Side-chain changes in a nanobody against a Vibrio helix-turn-helix regulator

The target was a helix-turn-helix transcriptional regulator from Vibrio, or possibly one domain of it.

Target sequence: MDQNLASTITESETAHFFGYSSSYFSKLFFRHFGRTFNAYVTHARIRQAKRLLAEQRQSKITHIAYCCGFNDVAYFSKVFKKKTGTTPAAYRQSY

Starting nanobody, numbered sequentially along the chain: DVQLVESGGGLVQPGGSLRLSCAASESLPTNLPAAWYRQGPGEQRELVAVILRGDITSYADSVKGRFTISRDNAKNMVYLLMSNLRPEDTAVYYCNRGKNIPWGQGTQVTVSS

All structures and binding outcomes described here were predicted by computation, and none was measured in an assay.

The first variant changed L to R at position 52 and N to I at position 96, and was predicted to attach less firmly than the starting design, the initial baseline. Binder L52, in CDR2, had rested against target F37, and binder N96, in CDR3, against target F18. No reliable pose emerged for the variant. A charge beside an aromatic ring may have been costly, but the two changes could not be separated. Neither was kept.

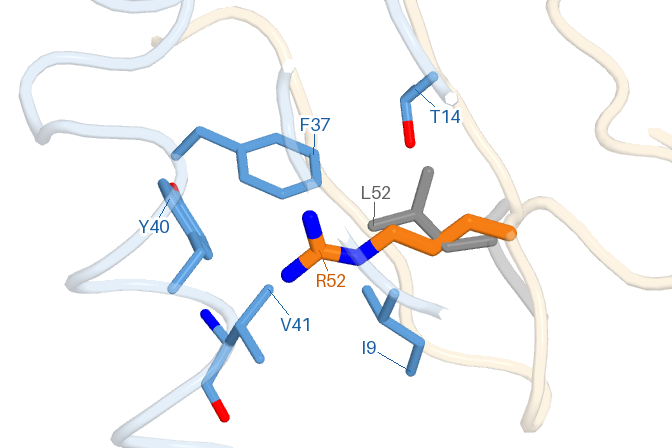
L to R at position 52, overlaid on the baseline pose, with the old side chain gray, the new one orange, and target I9, T14, F37, Y40 and V41 blue. The close-ups each come from a single predicted structure, whose polar contacts are dashed; the discussion ignores those that don't recur across predictions.

The predicted effect on affinity of T to L at position 30 with G to N at position 98 was detrimental. Binder T30, in CDR1, had no lasting contact, while G98, in CDR3, grazed target F17. The variant could not be placed with confidence, so crowding at position 98 was only a guess. The baseline stayed.

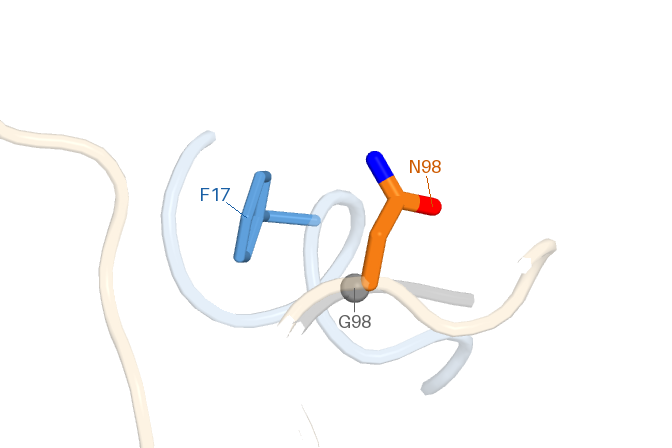
G to N at position 98, overlaid on the baseline pose beside target F17.

With S to Y at position 58, the modelled association seemed to deteriorate. This CDR2 serine had sat among target F29, F33 and Y40. Tyrosine can pack well against other rings, but the variant gave no dependable pose, perhaps because a large, rigid ring did not fit between them. Serine was retained.

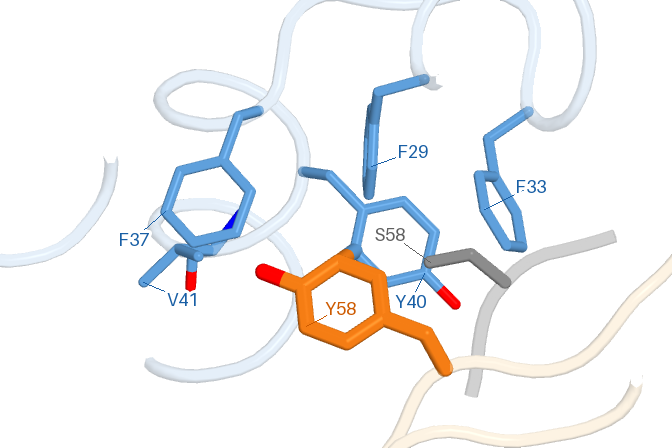
S to Y at position 58, among target F29, F33, F37, Y40 and V41.

Carrying T to Q at position 30 and Y to F at position 59, the binder was expected to attach about as firmly as before. Position 30 still had no stable partner, and F59, in CDR2, brushed target H32, F33 and Y40 just as tyrosine had. The lost hydroxyl apparently mattered little. Neither change was adopted.

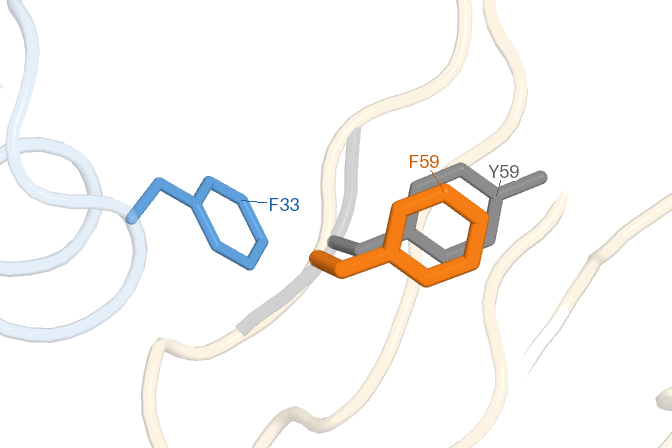
Y to F at position 59, beside target F33.

Changing N to T at position 31 and P to G at position 33 had a detrimental effect on computed affinity. In CDR1, N31 had made no persistent contact, but P33 had lain against target F17 and F18. Glycine removes that packing surface and loosens the backbone, a plausible cause, although the variant had no trustworthy pose to check. Both changes were dropped.

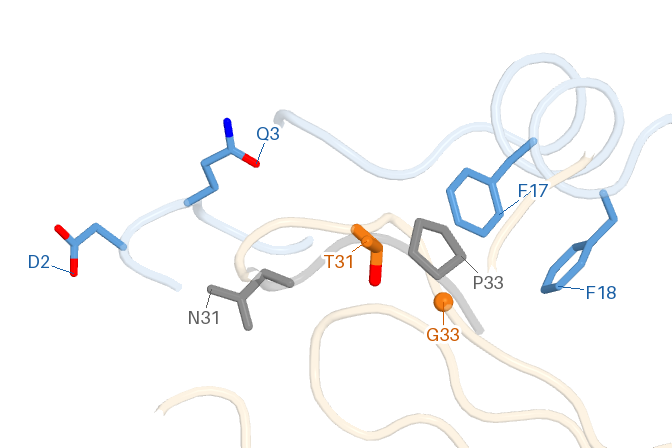
P to G at position 33 and N to T at position 31, with target D2, Q3, F17 and F18.

With L to E at position 32 and T to E at position 57, the predicted association seemed to improve. Binder E32, in CDR1, lay against target F17 as leucine had, and position 57, in CDR2, still only skimmed target Y40. Elsewhere, binder Y59 gained a backbone hydrogen bond to target Y40, and binder K99 gained contact with target F18. This suggested a small resettling of the interface that could not be assigned to either glutamate alone. The variant became the baseline.

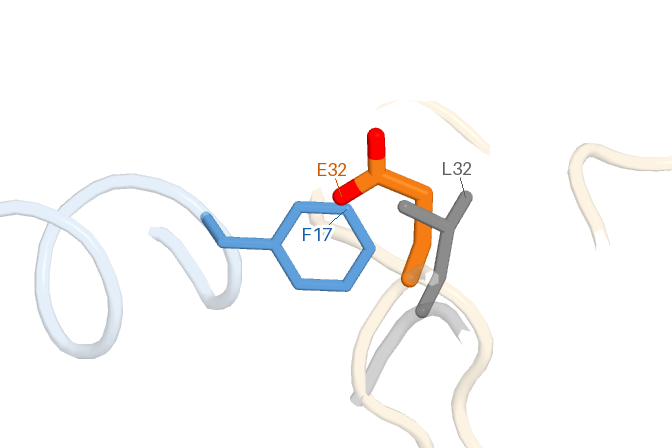
L to E at position 32, beside target F17.

Carrying E to V at position 32 and I to V at position 56, the binder was predicted to attach less firmly. Binder V32 still met target F17, and V56, in CDR2, still met target A44, so the contacts did not explain the loss. Valine is one carbon smaller than isoleucine and may have filled its space less well. The baseline kept E32 and I56.

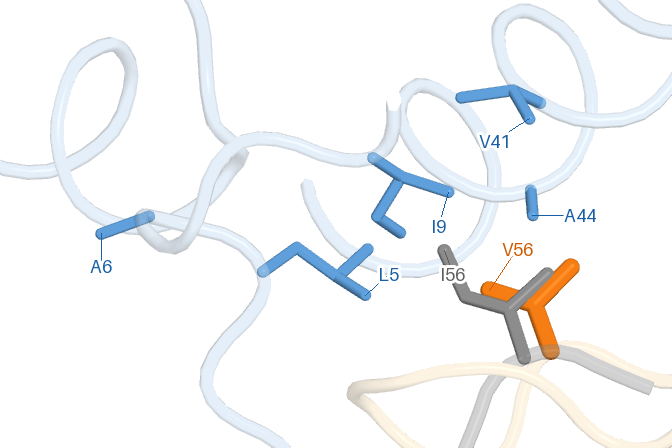
I to V at position 56, with target L5, A6, I9, V41 and A44.

The expected effect on affinity of S to E at position 58 with Y to W at position 59 was unfavorable. Binder E58 lost the serine's contacts with target F29, F33 and Y40. Binder W59 lacked the backbone hydrogen bond to target Y40 and only grazed that residue, F33 and R47. A carboxylate probably suited the aromatic cluster poorly, although the bulky tryptophan could also have displaced this stretch of chain. Both were discarded.

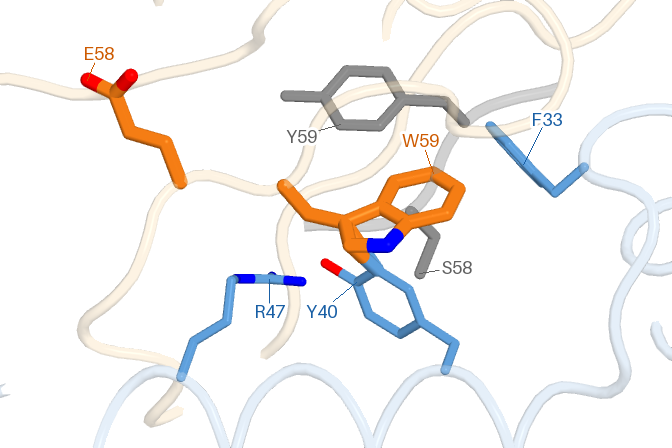
S to E at position 58 and Y to W at position 59, with the old binder overlaid on the new pose near target F33, Y40 and R47.

With S to L at position 58, the modelled association seemed to improve greatly. Leucine kept the contacts with target F29, F33 and Y40 and also reached F37. Binder G54 gained a backbone hydrogen bond to target Q48, while binder K99 lost its contact with target F18. Because this change came alone, the gain belonged to it. The aromatic cluster probably offered a hydrophobic space that serine underfilled, tyrosine overfilled and glutamate was too polar to occupy. L58 entered the baseline.

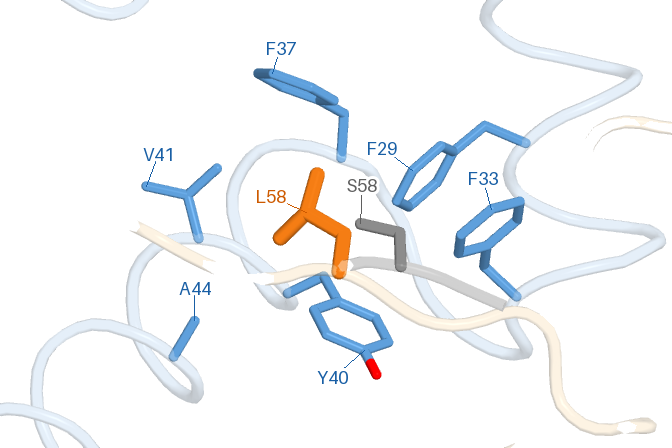
S to L at position 58, among target F29, F33, F37, Y40, V41 and A44.

Carrying E to L at position 57, the binder was predicted to attach with roughly equal firmness. In the current baseline, binder E57 made a backbone hydrogen bond to target R47. Leucine lacked that bond and lightly touched target Y40 and A44. The negative charge therefore seemed dispensable here, but with nothing gained, E57 stayed.

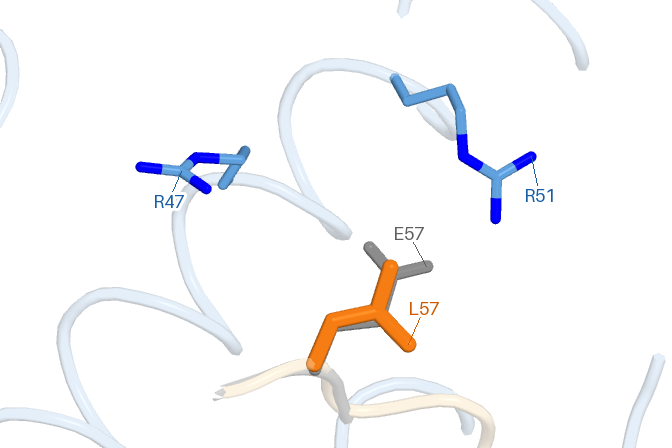
E to L at position 57, near target R47 and R51.

The effect of G to S at position 98 on computed affinity was detrimental. Glycine had only brushed target F17 and F18. Serine packed against F17, but its binder neighbor K99 stopped doing so. The added side chain may thus have displaced a more useful contact, and glycine was kept.

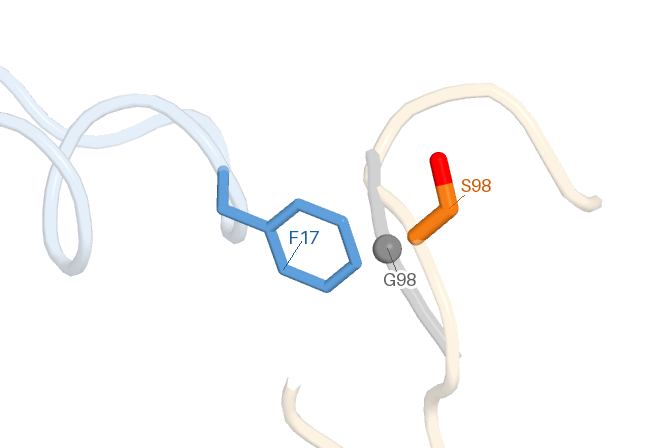
G to S at position 98, beside target F17.

With P to N at position 33, the predicted association seemed to hold. Asparagine lay against target F17 and F18 as proline had. Binder N31 picked up target L5, while binder R53 let go of target I9. Set beside the earlier glycine variant, this suggested that having a side chain here mattered more than having the proline ring. The baseline was unchanged.

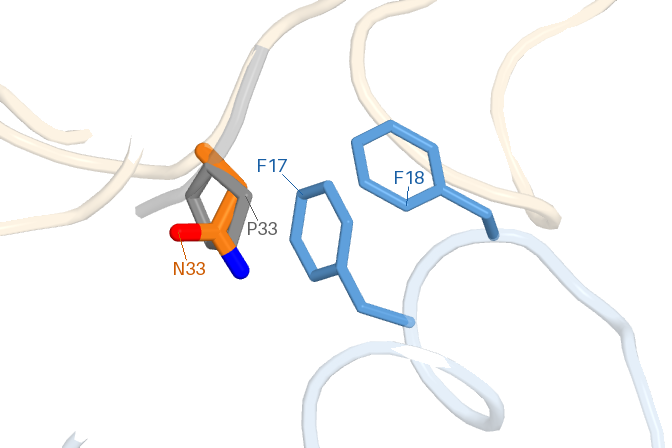
P to N at position 33, with target F17 and F18.

Carrying A to L at position 35 and D to G at position 55, the binder was expected to attach less firmly. Binder L35, in CDR1, still met target F18, while position 55, in CDR2, lost a faint touch with target Q48. Binder E46 gained contact with target H32, and binder N96 a hydrogen bond to the backbone of target F18. However, the hydrogen bonds from binder Y37 to target Y20 and from binder G54 to target Q48 disappeared, as did the packing of binder I56 against target I9. Either added bulk or a looser loop could have shifted the fit. Neither change was kept.

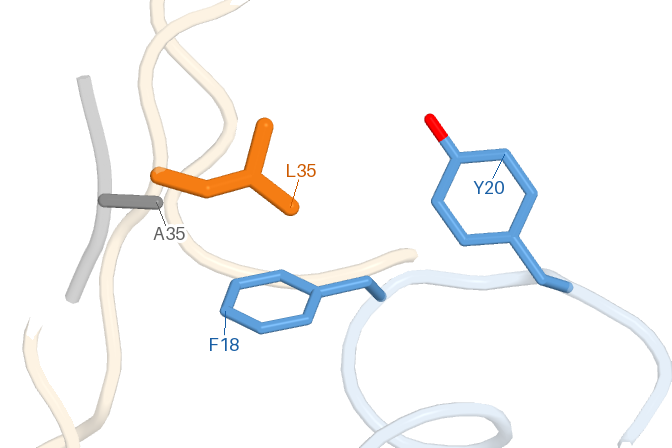
A to L at position 35, near target F18 and Y20.

The predicted effect on affinity of L to W at position 52 with Y to F at position 59 was strongly detrimental. Binder L52 had nestled against target I9 and F37, and binder Y59 had made its backbone hydrogen bond to target Y40. The variant had no reliable pose. Since F59 had been tolerated in an earlier background, an oversized tryptophan was the likelier cause. The baseline stood.

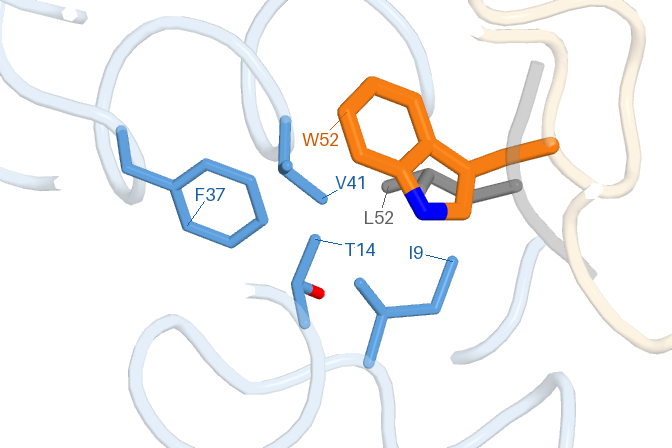
L to W at position 52, among target I9, T14, F37 and V41.

With P to L at position 29 and L to H at position 52, the modelled association seemed to improve. Position 29, in CDR1, made no lasting contact before or after. Binder H52 kept the contact with target I9, gave up F37 and formed a hydrogen bond to T14. Binder R53 traded its packing against target I9 for a salt bridge with E13. Binder N31 and I56 reached target L5 and A6 respectively, while binder L58 lost target F37. A compact ring able to hydrogen-bond plausibly suited this partly polar site better than the larger arginine or tryptophan, though an indirect contribution from L29 remained possible. Both changes entered the baseline.

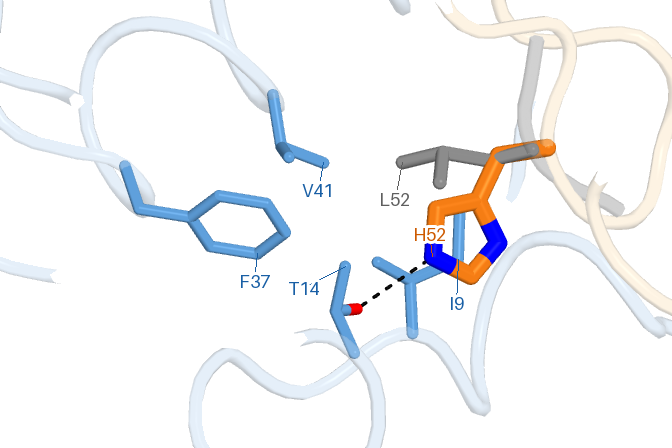
L to H at position 52, among target I9, T14, F37 and V41.

Carrying R to F at position 53 and G to S at position 98, the binder was predicted to attach far less firmly. Binder R53, in CDR2, had packed against target L5, hydrogen-bonded to both the backbone and side chain of T8, and paired with E13. Phenylalanine could supply none of those polar bonds. Yet serine at binder position 98, beside target F17, had already been unfavorable alone, and no dependable pose emerged, so the loss could not be apportioned. Neither change was kept.

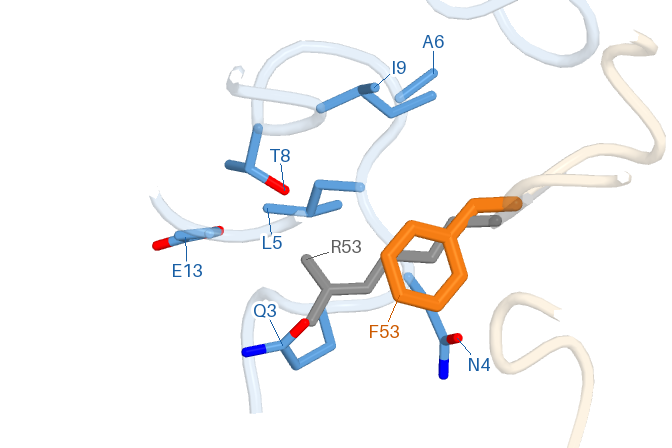
R to F at position 53, with target L5, T8, I9 and E13 among the surrounding residues.

The best design overall carried L29, E32, H52, E57 and L58. It was predicted to bind far better than the start, with a confidently modelled interface.

Final sequence: DVQLVESGGGLVQPGGSLRLSCAASESLLTNEPAAWYRQGPGEQRELVAVIHRGDIELYADSVKGRFTISRDNAKNMVYLLMSNLRPEDTAVYYCNRGKNIPWGQGTQVTVSS

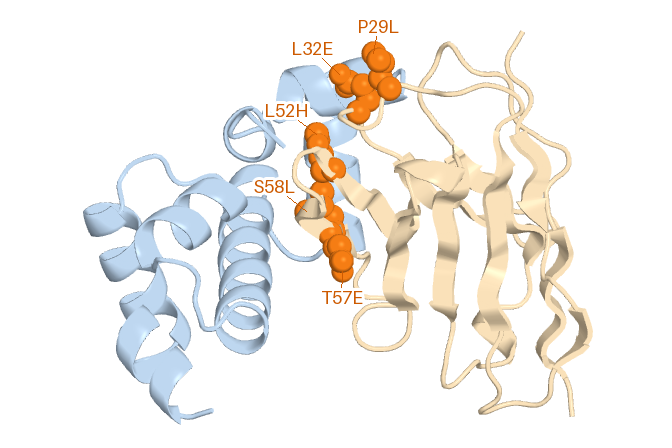
The whole final complex, with the target pale blue, the binder pale orange and side chains that differ from the start as orange spheres.

Taken together, the predictions favored a binder anchored through CDR2. The clearest preference was for leucine, a medium-sized aliphatic side chain, at position 58 against target F29, F33 and Y40. With less certainty, because those changes came in pairs, they favored histidine at 52 to reach target T14, arginine at 53 for target T8 and E13, and isoleucine at 56 near target A6 and I9. Backbone hydrogen bonds tied binder positions 54, 57 and 59 to target Q48, R47 and Y40.

Around target F17 and F18, the favored binder had glutamate at 32, proline or asparagine at 33, alanine at 35, and glycine at 98 to leave room for K99, with framework Y37 bonded to target Y20 nearby. The predictions argued directly against tyrosine at 58 and serine at 98. From paired changes, they also cautioned against a negative charge at 58, very large side chains at 52, glycine at 33 and removing the polar bonds at 53.